# A two-helix minibinder against a PknH-like domain

A loop tyrosine, with a phenylalanine and several glutamates on nearby loops, marks this site on a PknH-like extracellular domain-containing protein from Micrococcales. Every structure and outcome here comes from a model's prediction, and none from an experiment.

Target sequence: MRRTAAATGAALLAGALALTACSSGDDAESTETVTETATTSPSESPTATPTSEPAEPSEPAGPTESDTSAPPAPAPPTTVTADTLLPPDVLGTADQPREETAGVTAWRLSEACDQVTPEAADMVTVSQGSGEFEEPVGLQQVAVFADSDAAATAADALAAAFGSCTAQEATAYVVEPLEVGAQGTGLATDYYGASTAGPLDEALGSYVALTRRGNAVVLTGYEGGEAQVGTARENTTALLDDAWQRLCGYDSAGC

Starting binder: SEREEQLRIAEINLAKLEKKLQELQEMAQNGKSPEIRERAQKLMKRIQKQIRNIEKFIRDLQQ

The predicted pose of the binder on its target:
Amino acid sequence: MRRTAAATGAALLAGALALTACSSGDDAESTETVTETATTSPSESPTATPTSEPAEPSEPAGPTESDTSAPPAPAPPTTVTADTLLPPDVLGTADQPREETAGVTAWRLSEACDQVTPEAADMVTVSQGSGEFEEPVGLQQVAVFADSDAAATAADALAAAFGSCTAQEATAYVVEPLEVGAQGTGLATDYYGASTAGPLDEALGSYVALTRRGNAVVLTGYEGGEAQVGTARENTTALLDDAWQRLCGYDSAGC
Amino acid sequence: SEREEQLRIAEINLAKLEKKLQELQEMAQNGKSPEIRERAQKLMKRIQKQIRNIEKFIRDLQQ
């Protein structure tokens, strides 16, 4: 004289009954009327007797000459070209101060992170912004490598550096995959640790992002100024996508 | 304990936010240009929201 309380873990099935009302799912059955169209056939099937078509059967078993095939692909460029750099009206506003500096240097990360200098053949760092109080400075770093394997290794090393940042005095770091190019990776910084008590996207901080195309790796972001992390992600990812598109000359598939 | 550690971290966060708010208040009054003063005021509103969130989190941990 005791029922087992069967906890029905399938509360969703209560909606399954709506399925029967879903005769809305379709009227397909009345479309079975298709019978007429199909059955009357085709007595019109045109007797396509091919009667005179001298198809030249080129001889059937041509010797195969699959041999020396493609010419060697051209070597990828190993220098950073000006067209890979984000324009002034993209990285900032066109009247802001801009600096383009050639030379292999460390990726611009917080001191809390591992400092990594890529083994690049060429590298350019672009910064653009006034540097006034709390105004962000746009940043792009482009590094070009001897080949795509070297670039892929370097992108892995930079992504590992994103994962190496040590929280200091409540600053939080969050690494995210990004759907931009090859090996797309983002790093959110929550300056005040507000993500402890609220959503990361509303925290005040910054965002940097990396991707690869062929034998080139690019980093984009903003230095200085404080933004909501969600907005910083959107803006930095838009820069990264634009930068990635401009790297098409390093892609073996080309532009 | 984990709660005590969370409280300690949250109080550090609050102190950092309050210090930043004081710097922004000074800049909102004494910044060199209207643009700087306006930027400081916008950041103050965001910092004040984060302070309220952390204060609520601390209260919740203390119950």

The binder has 63 residues, so any higher number belongs to the target. Replacements are always in the binder, and each mutant is made from, and compared with, the best design so far.

## Helix 2 along A197 and E226

Probably, Q50->S with F57->L leaves the modelled binder holding the target just as tightly. On helix 2, the short serine loses glutamine's hydrogen bond to the target's E202 backbone and only grazes A194. Leucine keeps A197 but gives up T196. Binder N53 and I54 settle against A197, which may compensate. The starting design stays.

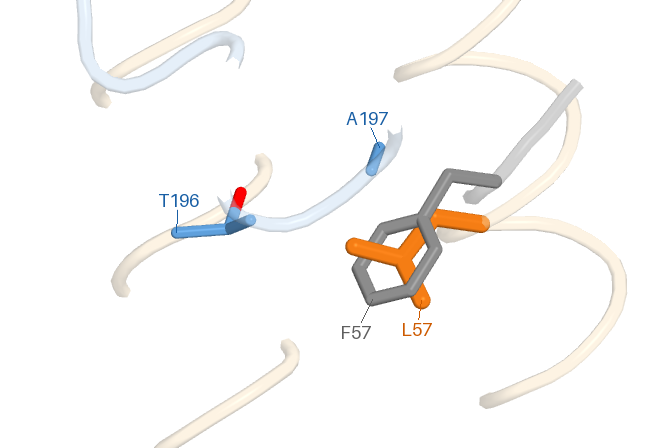
F57->L beside target T196 and A197, with the old side chain gray, the new one orange and the target's residues blue. Throughout, dashed lines are the polar contacts of just the one model drawn; some don't hold up in repeat predictions, and the text doesn't count them.

The complex bearing E11->R, L43->I and F57->L is predicted to be tighter. I43 keeps leucine's contact with target E134 and adds E226, which binder K20 now also lies against. L57 again rests on A197. R11 has no lasting contact, though its charge may suit an acidic target. No single replacement can be credited, and all three carry forward.

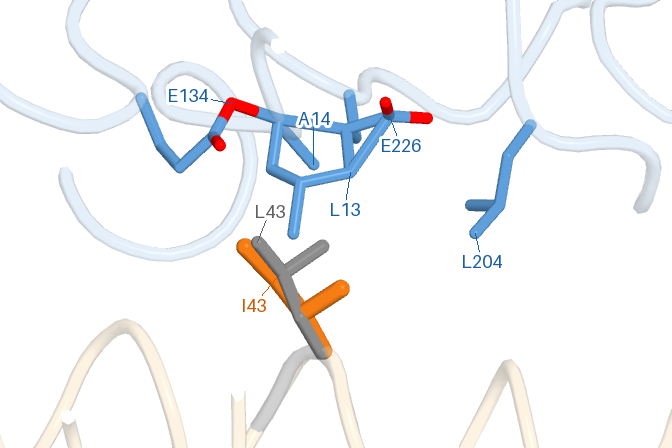
L43->I near target E134, L204 and E226, with the old binder overlaid on the new pose.

## Helix 1 at E169

Were the binder to take on I9->Q and K56->Q, the predicted result would be improved binding. Isoleucine only brushes target E169, whereas the glutamine amide hydrogen-bonds to its backbone. The binder repositions, and its K16 gains a salt bridge to E169. Position 56 makes no stable contact either way, so position 9 is the likelier cause. Both replacements are kept.

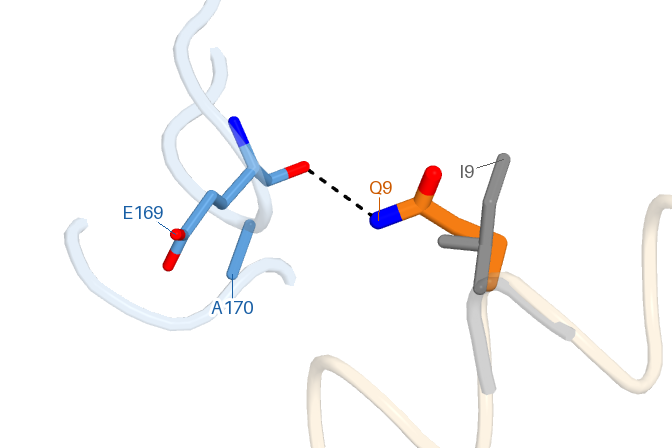
I9->Q beside target E169 and A170.

## The surface around F133, E134 and Y192

R39->F with R46->Q probably leaves the modelled binder attached less tightly. R39 hydrogen-bonds to the target's F133 backbone and lies along E134 and E135. A phenylalanine side chain cannot make that bond and meets target A6 and A7 instead. Q46 keeps Q228 but loses L204, and the binder shifts. Neither replacement is kept.

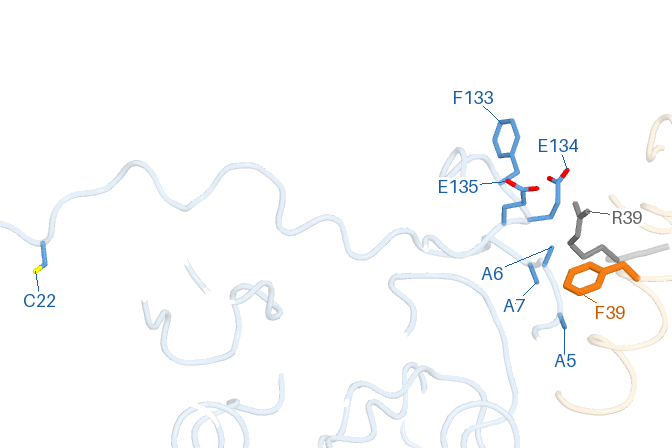
R39->F with target A6, A7, F133, E134 and E135.

With K19->H, K20->V and I47->L, the predicted complex is looser than that of the best design so far. Valine still touches target Y192 but cannot form lysine's salt bridges to E134 and E226, a plausible cause. L47 also loses Y192 while retaining L204, and position 19 stays out of the interface. The mutant is set aside.

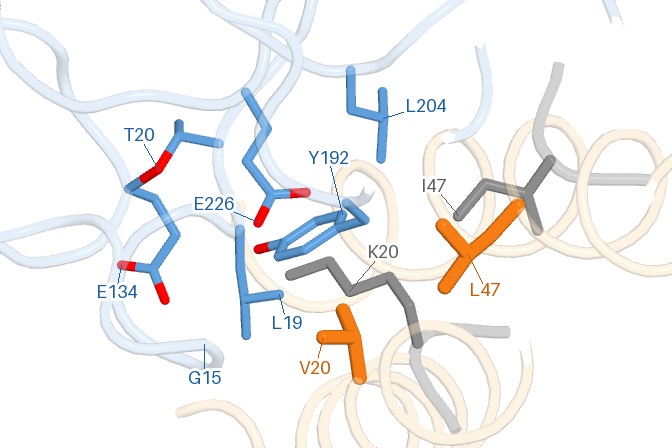
K20->V and I47->L among target E134, Y192, L204 and E226.

Were the binder to adopt I12->M, K20->V and R46->L, a large loss of binding would be expected. The salt bridges from position 20 vanish again, and L46 keeps Q228 but not L204. M12 meets target E169 as isoleucine does. The contacts do not explain why this loss exceeds the previous one. Nothing carries forward.

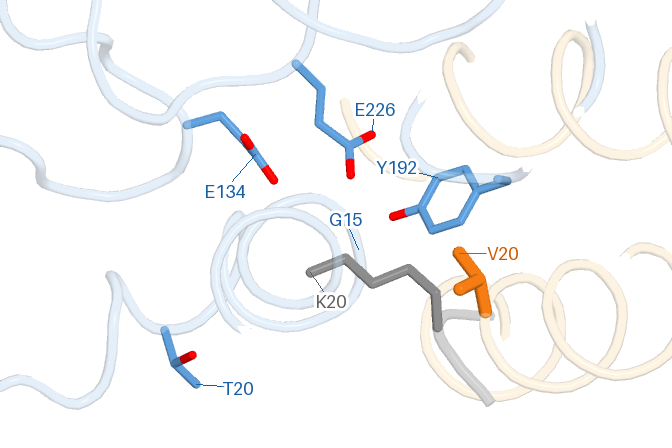
K20->V facing target E134, Y192 and E226.

Probably, I12->A, Q22->E and M27->E together weaken the binder's modelled hold. Alanine falls short of target E169, and binder K16 loses its salt bridge there. E27 still touches F133, while position 22 has no regular partner. The added negative charge may also be unwelcome among the target's glutamates. The mutant is dropped.

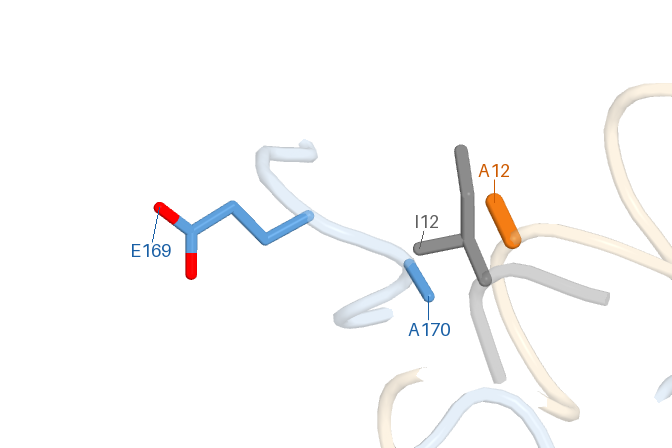
I12->A next to target E169 and A170.

The complex bearing K20->I, R39->L and R46->E is predicted to be much looser. The binder cannot be placed reliably, so its new contacts are unknown. It gives up three positive side chains facing an acidic surface, including the lysine that pairs with target E134 and E226, which may account for the result. None of these replacements is retained.

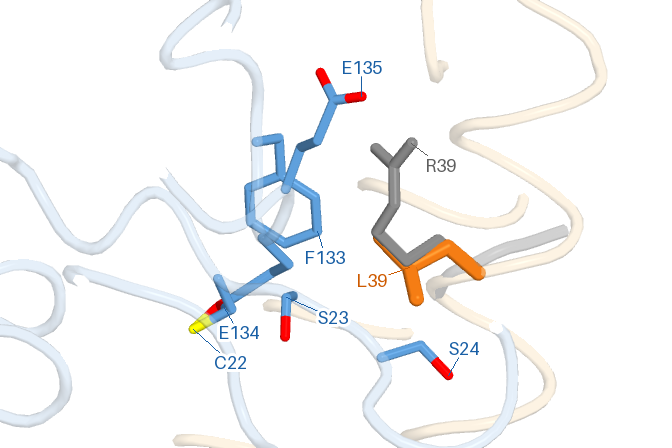
R39->L near target F133, E134 and E135, with the mutant superimposed on the earlier design's pose.

Were the binder to take on N13->Y, E23->K and M27->L, predicted binding would fall sharply. Y13 lies against target A170, Y192 and G193 but lacks asparagine's hydrogen bond to the G193 backbone. Its bulk may be what moves the binder, whose Q9 loses its bond to E169. K23 leaves F133, while L27 stays on it. The best design so far stands.

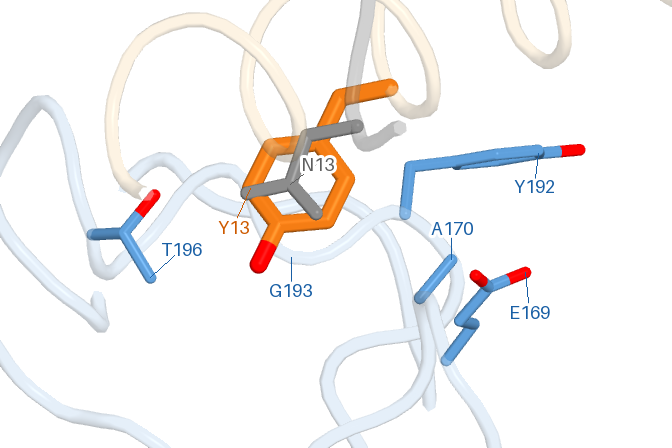
N13->Y among target A170, Y192, G193 and T196.

K20->R with Q50->P probably leaves the modelled binder gripping the target more tightly. Arginine preserves the salt bridges to E134 and E226 and adds a hydrogen bond to Y192, as suits a broad guanidinium group. Binder K32 gains a salt bridge to E132, and binder A40 meets F133. Proline keeps A194 but loses the bond to E202 and usually strains a helix, so arginine seems the likelier contributor. Both carry forward.

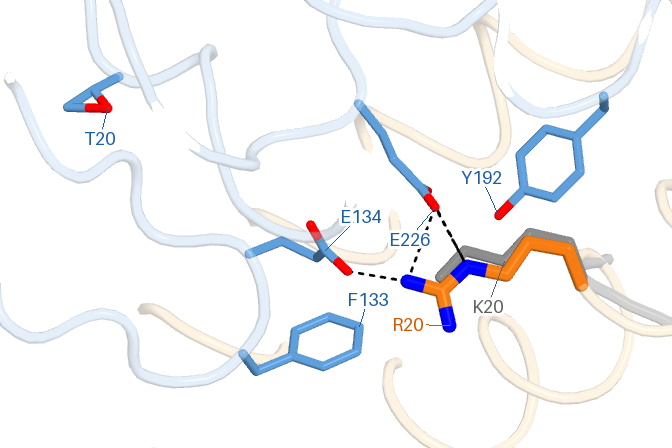
K20->R with target F133, E134, Y192 and E226.

## The flanks at F133, A197 and Q228

With M27->Q and I54->T, the computed complex is likely no different in strength. Glutamine rests on target F133 as methionine does, while the smaller threonine only skims A197. Binder R46 regains L204. Neither replaced position seems to need a large hydrophobic side chain, but the design stays as it is.

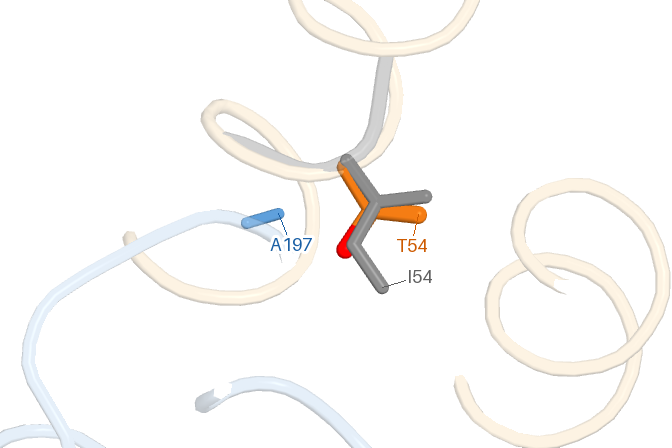
I54->T beside target A197, with the old binder overlaid on the new pose.

Were the binder to acquire R39->E and R46->A, no real change in binding would be expected. The arginines' hydrogen bonds to the target backbone at F133 and E226 disappear. E39 hardly reaches E134 and E226, and A46 retains only Q228. The contacts do not explain this tolerance, which cautions against blaming earlier losses simply on removing these arginines. The mutant is not adopted.

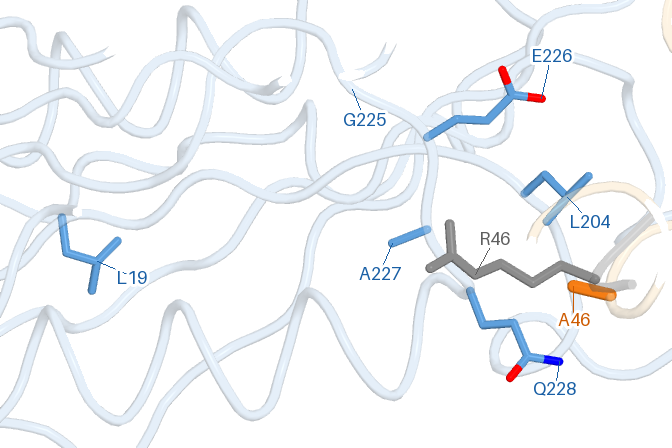
R46->A near target E226, A227 and Q228.

## Y192 and the surrounding loops

Probably, L17->F with L24->K leaves the modelled binder bound far less tightly. Leucine 17 sits on target Y192, and phenylalanine spreads to A194 and L204 as well. K24 trades a glancing touch on F133 for a salt bridge to E134. Despite these additions, the binder shifts and its K32 and I36 lose E132, perhaps because the ring is too bulky. Both replacements are discarded.

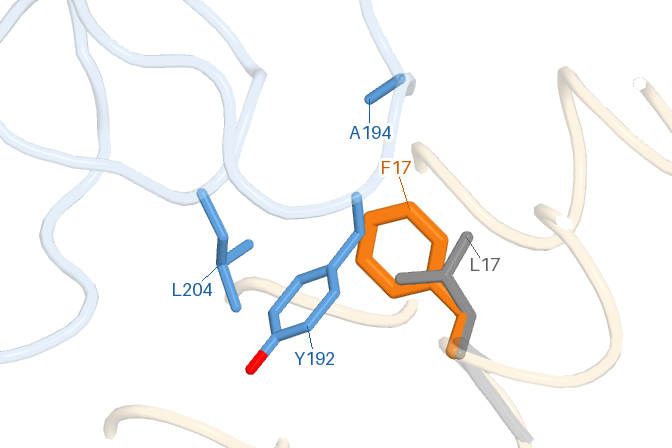
L17->F against target Y192, A194 and L204, with the old binder overlaid on the new pose.

The complex bearing K16->H and R46->V is predicted to be about as tight as before. Histidine stays against target E169 and A170, and its hydrogen bond to E169 may stand in for lysine's salt bridge. Valine keeps Q228 but loses E226 and A227. Neither is carried forward.

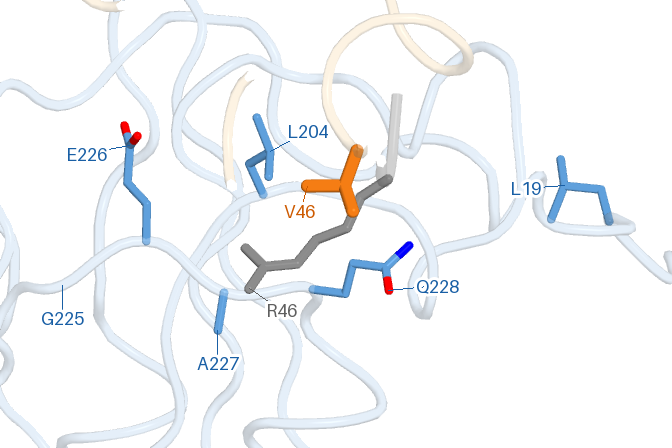
R46->V near target E226, A227 and Q228.

Were the binder to take on A40->R and R46->Y, predicted binding would stay much the same. Position 40 exchanges contact with target F133 for a salt bridge to E134. That gain may be offset as binder R20 loses its hydrogen bond to Y192 and binder K32 its pairing with E132. Y46 touches only Q228. The design is unchanged.

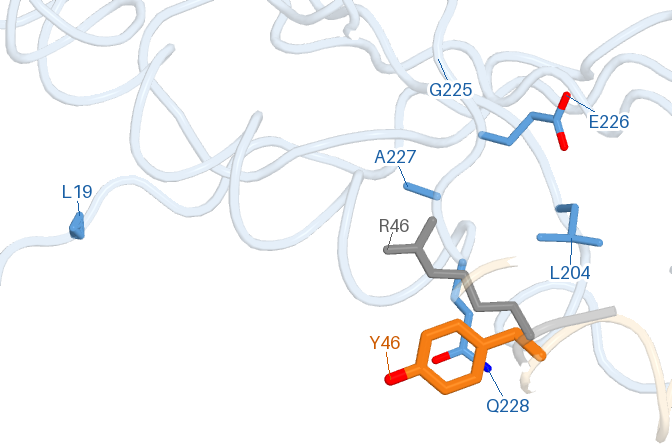
R46->Y alongside target E226, A227 and Q228.

N13->L with I43->N probably loosens the binder's modelled grip. Leucine covers target A170, G193 and T196 but cannot make asparagine's hydrogen bonds there. N43 bonds to the E226 backbone at the cost of isoleucine's packing against E134 and E226. The binder moves, and either replacement could be responsible. Neither is kept.

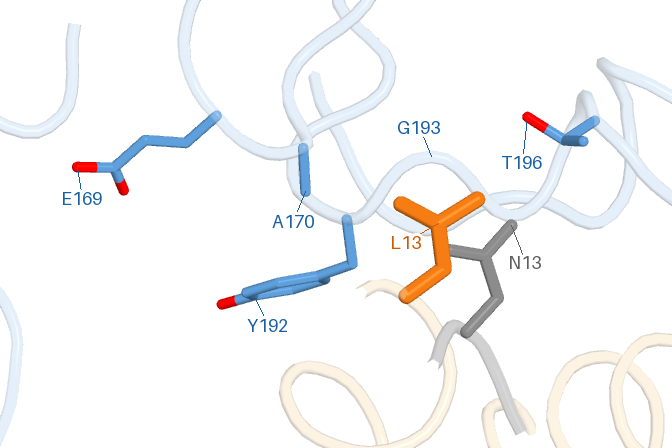
N13->L among target A170, G193 and T196.

With L17->K, L24->R and L57->F, the complex is predicted to be far looser. No dependable placement emerges, so the new contacts cannot be read. Putting a charge where leucine lies on target Y192 is a plausible cause, particularly as the starting design accommodates F57, though R24 may contribute. The mutant is set aside.

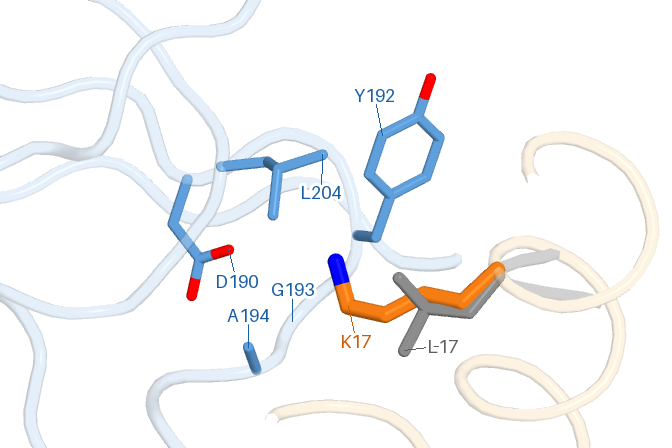
L17->K near target Y192, A194 and L204, with the mutant superimposed on the earlier design's pose.

## The whole interface

The best design overall carries I9->Q, E11->R, K20->R, L43->I, Q50->P, K56->Q and F57->L. It is predicted to bind far better than the start, with a confidently modelled interface.

Final binder: SEREEQLRQARINLAKLEKRLQELQEMAQNGKSPEIRERAQKIMKRIQKPIRNIEQLIRDLQQ

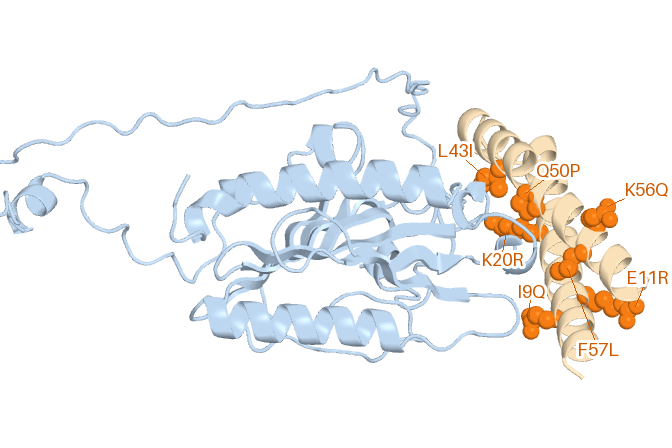
The final complex, with the target pale blue, the binder pale orange and side chains that differ from the start as orange spheres.

Because every mutant combines replacements, preferences at single positions are inferences. Around target Y192, the predictions favor leucine at binder position 17 and a long positive side chain at 20, preferably arginine, to pair with E134 and E226. They favor amides at 9 and 13 for the backbone of E169 and G193, with isoleucine at 12 and a hydrogen-bond donor at 16 beside E169. On helix 2, they favor isoleucine at 43 against E134 and E226. Binder positions 27, 46, 50, 54 and 57 appear more permissive.

The predictions disfavor a hydrophobic residue at 20, leucine or tyrosine at 13, and a bulky or charged residue at 17, at least alongside a positive one at 24. They also give little reason to add contacts at the expense of the fit around Y192.